The target is an NTR domain-containing protein from oysters (Ostreidae), possibly a single domain of it: MVYLCVLVGLSSMITQTLCCKCPTLTREQQFCNSDFSLVGKPVGKFLTNDKNSTVHVIQVRLFNHLPLNVGPHYIELESPISQTGCGIQLEIGHDYVFNAIFLGGIRGKITKCGWNEKWAEVPEVLRRPLLMNSIPCPEVLNPAQIEAFFDYHN

The starting design was a 66-residue minibinder: DLRKELLKKMKEEAKKYPNIKSVKFYILKKSGRYRGHLFITDKNGKKIQIKFYMTPSGKYYEKEVK

Structure prediction before any mutation:
């Protein structure tokens, strides 16, 4: 289990209550559990109306599994602002692979718990299967995999 | 075809909700699998999402998202 924490230097118990807690999954498992995937470049961001999340505007680059019916090659990826919500920071102008939960329209959700990584840092063994849409996913889901699929936690 | 079969199941599920203000159907395809999303807004503004999954062999699962 990987912990992403804000360290305050007082107590490990306090830092655990402020931490993002993620299931330990492989990149392939996180791909298979997500609703859609893309490689894209952050070009801007804005806050949600409730101001609890940042919506990242992503220019689609190499591929996109979310079908776009019209015009612009942009996807919106929403991420919580808070550390306890497992928010993710993105660098403008870098290509990333994203694996997101679908929220409707052109919007998805990403967190630190999902496979969301600079494209340059993705191992070559995974880049080609991603581009060819050939990453193997289990056909038969056990009860835990069914739960993870339907309740995918970023 | 599996896409049409999934859409039929999603439409049947939507019929179980009598007070619909709006409904949206989405089907996403990834790695030979179909993922359906049914978004329902009832007349009271309550929002319901039901997820669907269909395997390449036609096995089918559904679950309401809280």
């Amino acid at each position: 289990m990987v912990y992403l924490c804000v360290l305050v230097g007082l107590s490990s118990m306090i830092t655990q209550t402020l931490c993002c807690k993620c299931p330990t999954l492989t990149r392939e498992q996180q791909f298979c559990n997500s609703d859609f995937s893309l490689v894209g470049k952050p070009v801007g961001k804005f806050l949600t109306n409730d101001k609890n999340s940042t919506v990242h505007v992503i220019q689609v680059r190499l591929f996109n599994h979310l079908p776009l019916n019209v015009g612009p090659h942009y996807i919106e990826l929403e991420s919580p602002i808070s550390q306890t919500g497992c928010g993710i920071q993105l660098e403008i102008g870098h290509d990333y692979v994203f694996n997101a939960i679908f929220l409707g329209g052109i919007r998805g959700k990403i967190t630190k718990c999902g496979w969301n990584e600079k494209w340059a840092e993705v191992p070559e063994v995974l880049r080609r299967p991603l581009l060819m849409n050939s990453i193997p996913c289990p056909e038969v889901l056990n009860p835990a995999q069914i739960e993870a699929f339907f309740d995918y936690h970023n | 075809d599996l896409r049409k079969e999934l859409l039929k199941k999603m439409k049947e599920e939507a019929k179980k909700y009598p007070n619909i203000k709006s409904v949206k159907f989405y089907i996403l395809k990834k790695s030979g699998r179909y993922r359906g999303h049914l978004f329902i807004t009832d007349k009271n503004g309550k929002k319901i999402q039901i997820k669907f999954y269909m395997t390449p062999s036609g096995k089918y699962y559904e679950k309401e998202v809280k």

All structures and outcomes here come from computational predictions, not from experiments.

## Trial 1: K51R/Y53M

Carrying K51R/Y53M, the binder was predicted to bind like the working design, at this point the starting sequence. On its third strand, arginine lay against the target's F150 as lysine had, and methionine covered L141 and F149 in place of tyrosine. Preserving charge and hydrophobic contact may explain the tie. Neither replacement was kept.

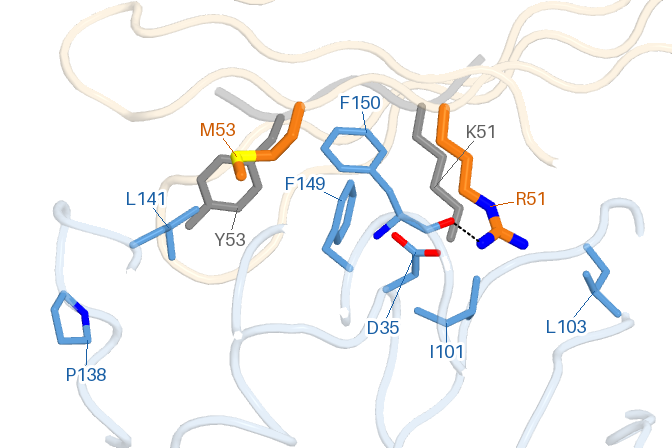
K51R/Y53M near the target's L141, F149 and F150, with old side chains gray, new ones orange and target residues blue. These views use one predicted model apiece and draw its polar contacts as dashes; only those that persist from model to model count as bonds in the text.

## Trial 2: R33L/R35E/Y53L

The binder bearing R33L/R35E/Y53L fell far short of the working design in the predictions. It could not be placed reliably on the target. Both second-strand arginines had hydrogen-bonded to the target's backbone, and glutamate at 35 would put a negative charge beside the target's D35. Repulsion is plausible, though no single replacement could be blamed.

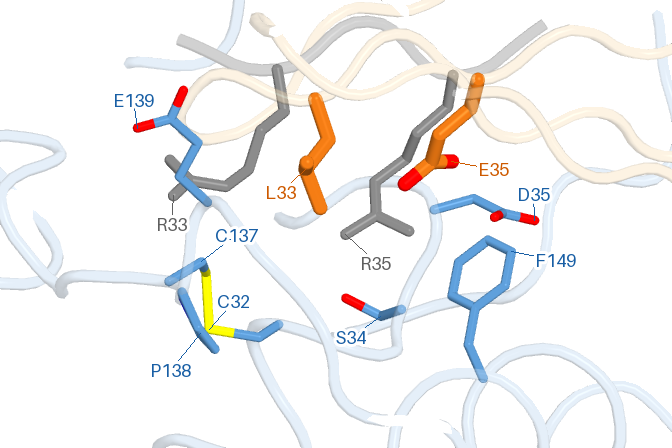
R33L and R35E near the target's D35, C137 and P138.

## Trial 3: G32N/E62Y

With G32N/E62Y applied, binding was expected to strengthen. Direct contacts did not explain why: loop position 32 made no lasting contact, and fourth-strand position 62 only grazed the target's F150, before and after. The binder's K29 and S31 did gain hydrogen bonds to the target's N133 and I135, so the loop may have settled differently. Both replacements entered the working design.

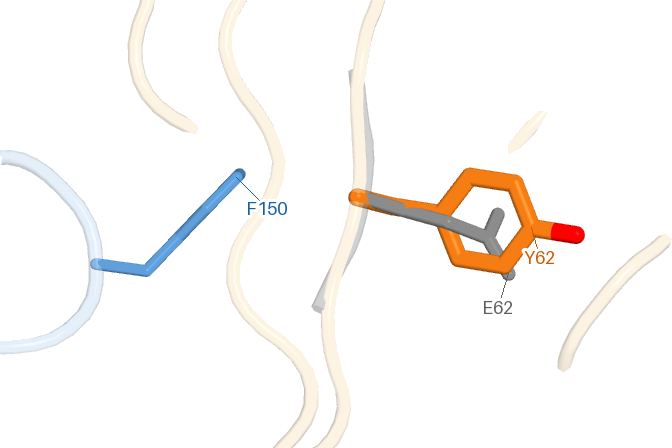
E62Y beside the target's F150.

## Trial 4: K30Y/Y53V

Applied to this binder, K30Y/Y53V was predicted to be highly detrimental. On the first strand, tyrosine touched more of the target than K30 had, but gave up side-chain hydrogen bonds to S34 and S37. Valine at 53 no longer reached the target's L141, and the binder's L28 lost D35 and P67. The ring may have been too bulky for its site.

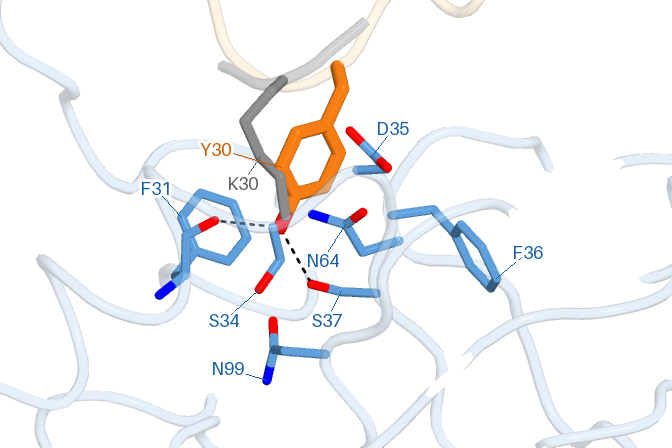
K30Y among the target's F31, S34, F36 and S37.

## Trial 5: L28F/K30I

Carrying L28F/K30I, the binder was predicted to bind about as well as the working design. Isoleucine traded lysine's hydrogen bonds for nonpolar contact extending to the target's C32 and F36. Phenylalanine, also on the first strand, reached F36 but left L66 and P67. Gains and losses may have cancelled, and the pair was set aside.

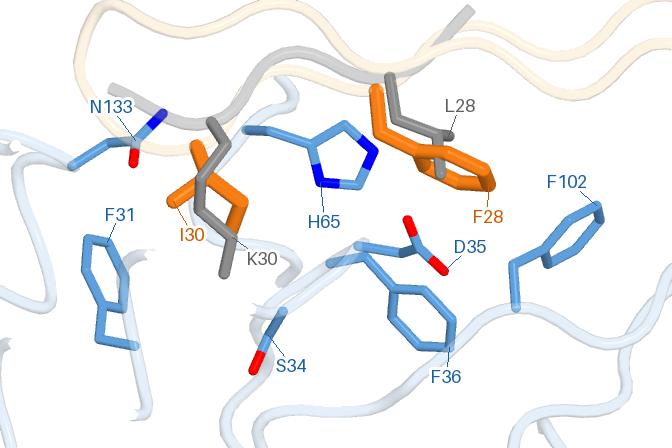
L28F/K30I near the target's F31, F36 and F102.

## Trial 6: T55N

The binder bearing T55N performed like the working design in the model. Threonine on the third strand had only brushed the target's E139, whereas asparagine rested against it and hydrogen-bonded to the backbone of V140. Such a bond may gain little over bonding to water. T55 stayed.

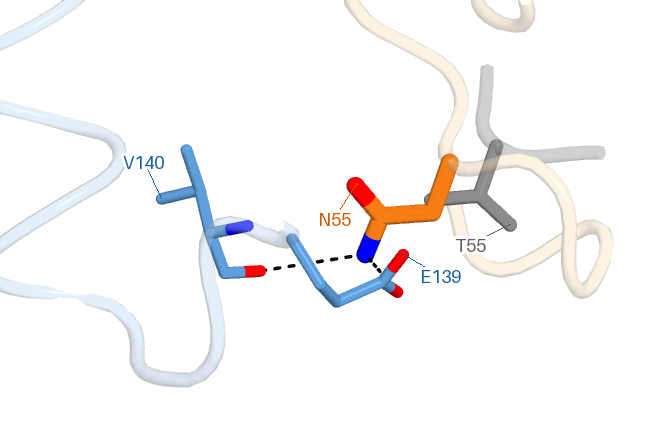
T55N beside the target's E139 and V140.

## Trial 7: R35I

With R35I applied, the binder was expected to hold the target more tightly. Arginine had formed a salt bridge with the target's D35 and hydrogen bonds to the backbone from C32 to S34. Isoleucine kept only the contact with D35 and F149, while the binder's K51 took over the salt bridge and also met F149.

A compact, strand-favoring side chain probably suited this aromatic neighbor and left room for lysine to satisfy the charge. R35I joined the working design.

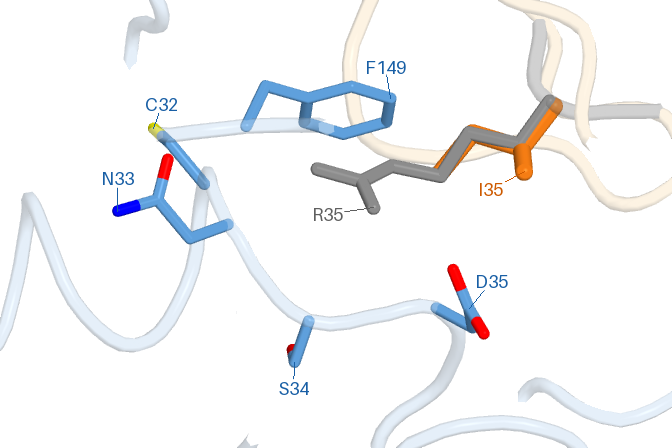
R35I near the target's S34, D35 and F149.

## Trial 8: E13I/L28F/K30I

Applied to this binder, E13I/L28F/K30I was predicted to be neutral. Position 13, in the binder's helix, made no regular target contact with either residue. As in trial 5, F28 gained the target's F36 but lost P67, and I30 exchanged hydrogen bonds for broader nonpolar contact. The working design was unchanged.

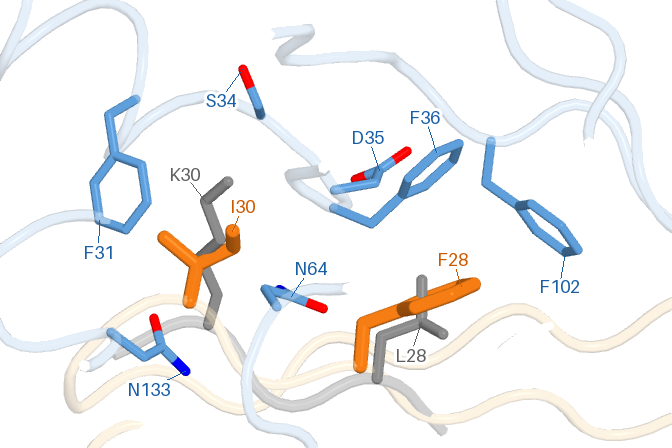
L28F and K30I near the target's F31, D35, F36 and F102.

## Trial 9: L28M/K30I/Y53L

Carrying L28M/K30I/Y53L, the binder was predicted to bind better than the working design. Methionine retained leucine's contacts with the target's D35, P67 and F102 and added L66. I30 spread across F31, C32 and S34 through F36. L53 kept F149, while the binder's T55 picked up L141, which tyrosine had covered.

Flexible methionine may have accommodated I30 better than phenylalanine did, although Y53L could also have contributed. All three were carried forward.

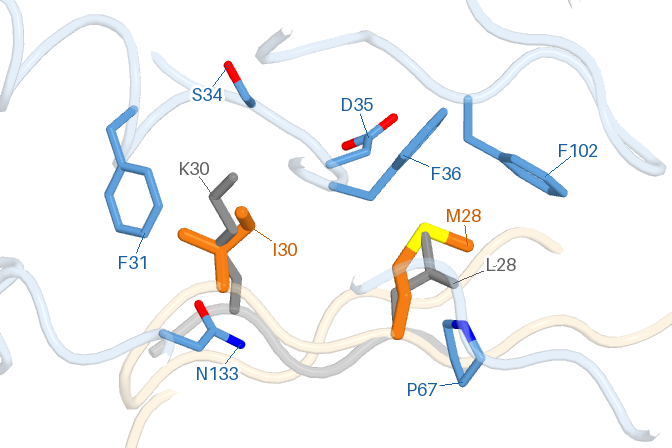
L28M and K30I near the target's F31, F36, P67 and F102.

## Trial 10: I30N/H37M/Y62R

The binder bearing I30N/H37M/Y62R underperformed the working design in the predictions. Asparagine hydrogen-bonded to the target's backbone but kept only F31 of isoleucine's packing partners. On the second strand, methionine lost histidine's hydrogen bond to the target's D35, while position 62 remained peripheral. Either loss could have mattered.

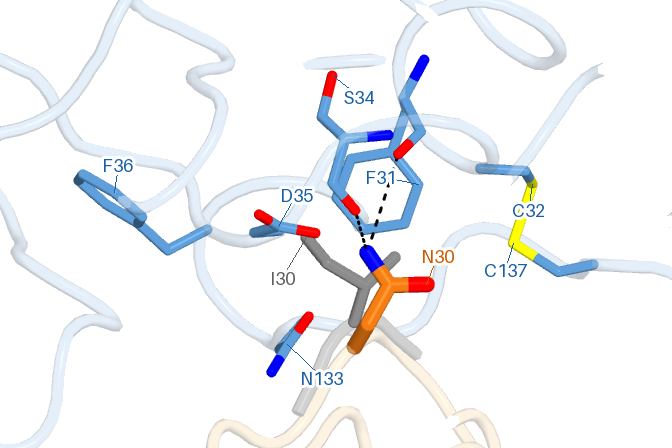
I30N near the target's F31, S34 and F36.

## Trial 11: M28I/H37W

With M28I/H37W applied, binding was expected to weaken sharply. Both new residues retained their predecessors' partners, including the hydrogen bond from position 37 to the target's D35. However, the binder's I30 lost C32, S34 and D35. Added bulk or branching may have displaced that neighbor.

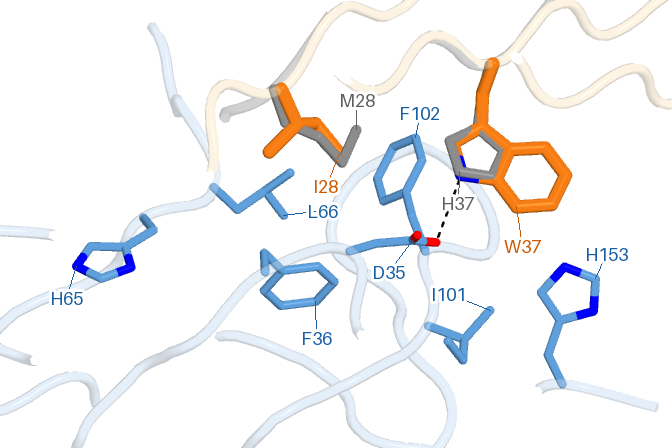
M28I/H37W near the target's D35, L66 and F102.

## Trial 12: K63F

Applied to this binder, K63F was predicted to harm binding severely. On the fourth strand, lysine had lain against the target's F150 and formed a salt bridge with D151. The binder shifted, leaving phenylalanine against V70, G71 and P72 and pulling its M28 away from the target's D35, L66 and P67. Lysine may have been anchoring the pose.

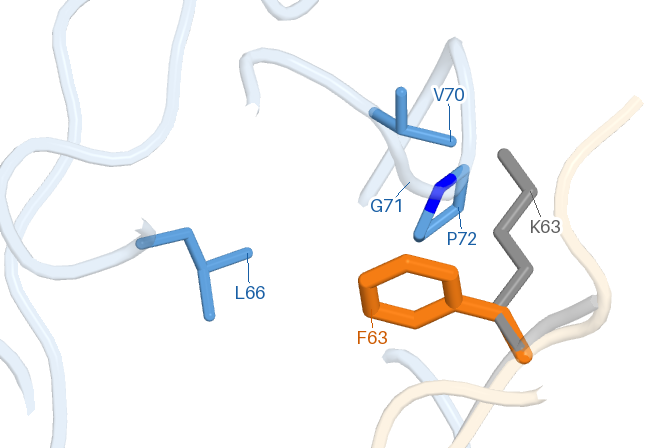
K63F near the target's V70, G71 and P72, with the old binder laid onto the new pose.

## Trial 13: K63T

Carrying K63T, the binder was predicted to bind far worse than the working design. Threonine still touched the target's F150 but could not form the salt bridge with D151, and the binder's M28 again lost L66 and P67. Touching F150 was apparently not enough.

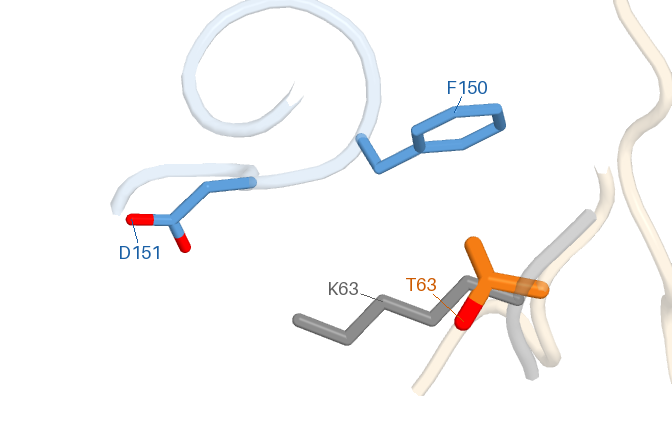
K63T beside the target's F150 and D151.

## Trial 14: M28W/K63E

The binder bearing M28W/K63E lagged far behind the working design in the model. No dependable binding arrangement emerged. Glutamate would face the target's D151 with a like charge, and tryptophan might crowd methionine's site by L66 and P67, but this trial could not separate the two effects.

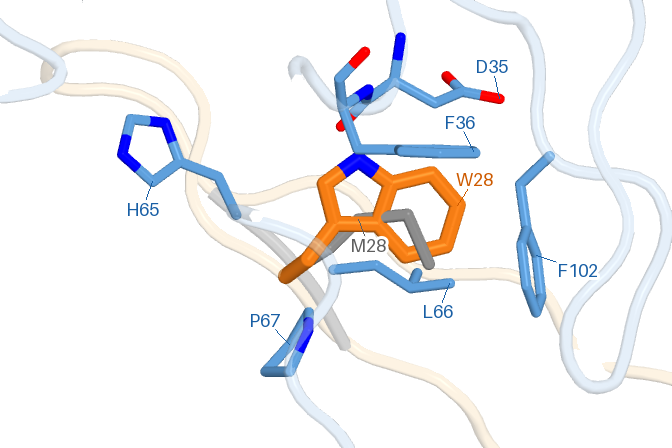
M28W near the target's L66, P67 and F102, with the variant laid onto the earlier design's pose.

## Trial 15: K63H

With K63H applied, binding was expected to become much weaker. Histidine preserved contact with the target's F150 but not the salt bridge to D151. Being shorter and mostly uncharged at neutral pH, it was probably a poor substitute for lysine.

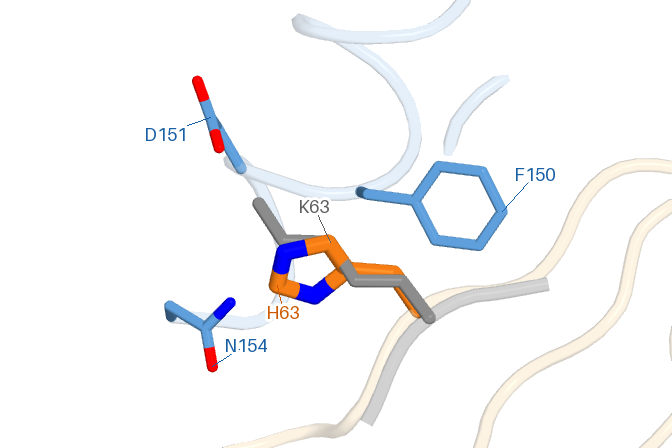
K63H near the target's F150, D151 and N154.

## Trial 16: M28W

Applied alone, M28W was predicted to be detrimental to binding. Tryptophan kept methionine's partners and added a hydrogen bond to the backbone of the target's D35, but the binder's I30 lost C32 and S34, suggesting crowding. The drop was smaller than in trial 14, implying that K63E had added to the damage there.

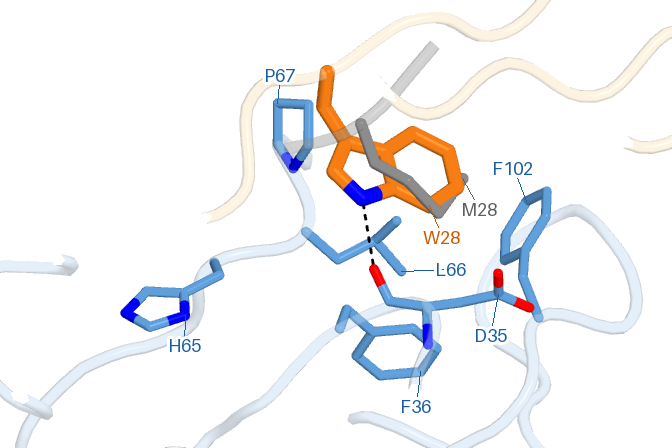
M28W among the target's D35, L66, P67 and F102.

## Trial 17: Y26R/P56A

Carrying Y26R/P56A, the binder was predicted to bind worse than the working design. First-strand position 26 still met the target's F102, and loop position 56 still met E139, so their own contacts explained little. The binder's M28 lost L66 and P67, perhaps because removing an aromatic ring or a rigid proline altered the fit.

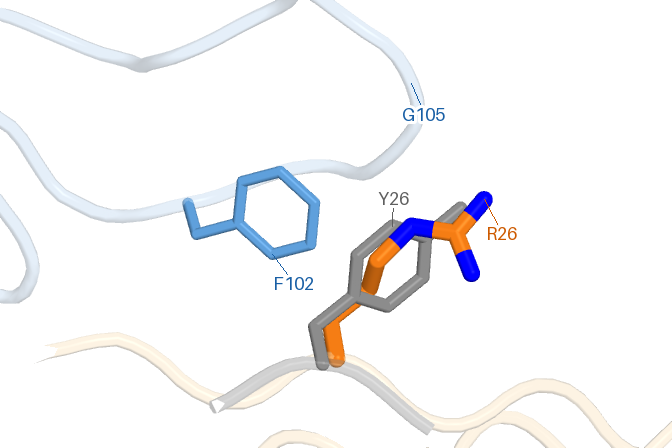
Y26R near the target's F102 and G105.

## Trial 18: I30K/N32G

The binder bearing I30K/N32G, which restored two starting residues, trailed the working design in the predictions. Lysine regained hydrogen bonds to the target's S34 and S37 but lost contact with C32, D35 and F36. Glycine gave up the hydrogen bonds that asparagine by then made to the target's C137 and E139. Both losses may have counted.

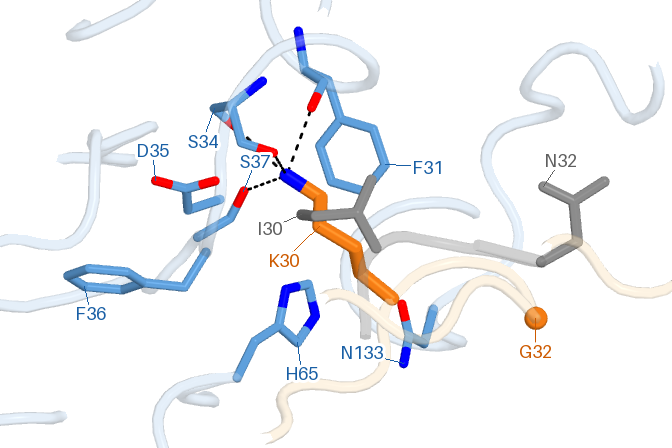
I30K and N32G near the target's F31, S34, F36 and S37.

## Trial 19: F39T/K63M

With F39T/K63M applied, binding was expected to weaken greatly. On the second strand, phenylalanine had covered the target's F102, L103 and G104, whereas threonine made no persistent contact. Methionine kept F150 but lost the salt bridge to D151. Given the other results at position 63, the cost of F39T itself remained unclear.

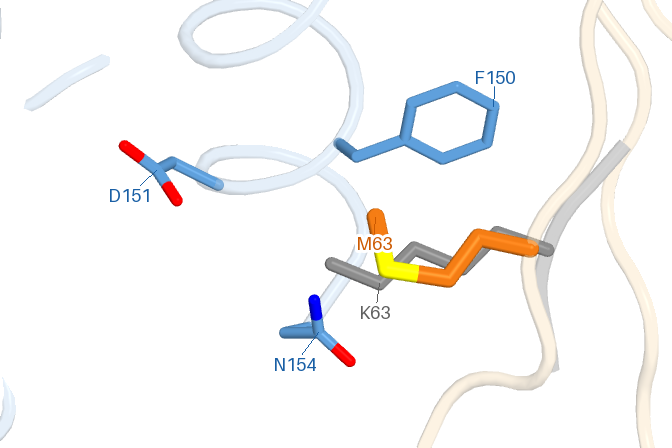
K63M near the target's F150, D151 and N154.

## The final design

The best design came from trial 9 and carried L28M/K30I/G32N/R35I/Y53L/E62Y. It was predicted to bind far better than the starting design, with a confidently modelled interface.

Its sequence: DLRKELLKKMKEEAKKYPNIKSVKFYIMKISNRYIGHLFITDKNGKKIQIKFLMTPSGKYYYKEVK

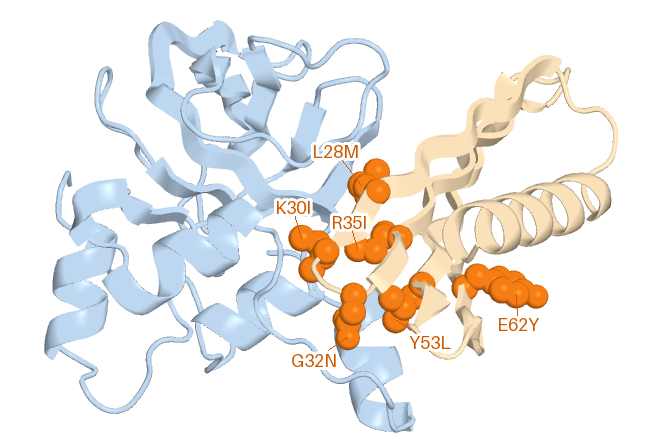
The final complex, with the target pale blue, the binder pale orange and side chains that differ from the start as orange spheres.

## What this target wants

The predictions favor a binder that lays moderately sized hydrophobic side chains over the target's aromatic residues while pairing its aspartates. The clearest evidence came from single replacements. Binder position 63 wants lysine, resting against the target's F150 and pairing with D151; every alternative tried fared far worse. Position 35 favors isoleucine over arginine beside the target's F149, with the binder's K51 and H37 supplying polar partners for D35.

Evidence from combined replacements supports flexible methionine at binder position 28, against the target's L66, P67 and F102, and isoleucine at 30, across F31 and F36. It also supports asparagine at 32 to hydrogen-bond with the target's C137 and E139, and leucine at 53 against F149. The binder's aromatic Y26 and F39 cover the target's F102 and Y61 covers I146 and F150, though none was tested alone.

The predictions argue against removing the positive charge at 63 or putting tryptophan at 28. Less certainly, they discourage large rings at 30 and 37 and acidic residues facing the target's D35 or D151. Extra hydrogen bonds alone did not reliably improve predicted binding, and a larger side chain often came at the expense of its neighbors' contacts.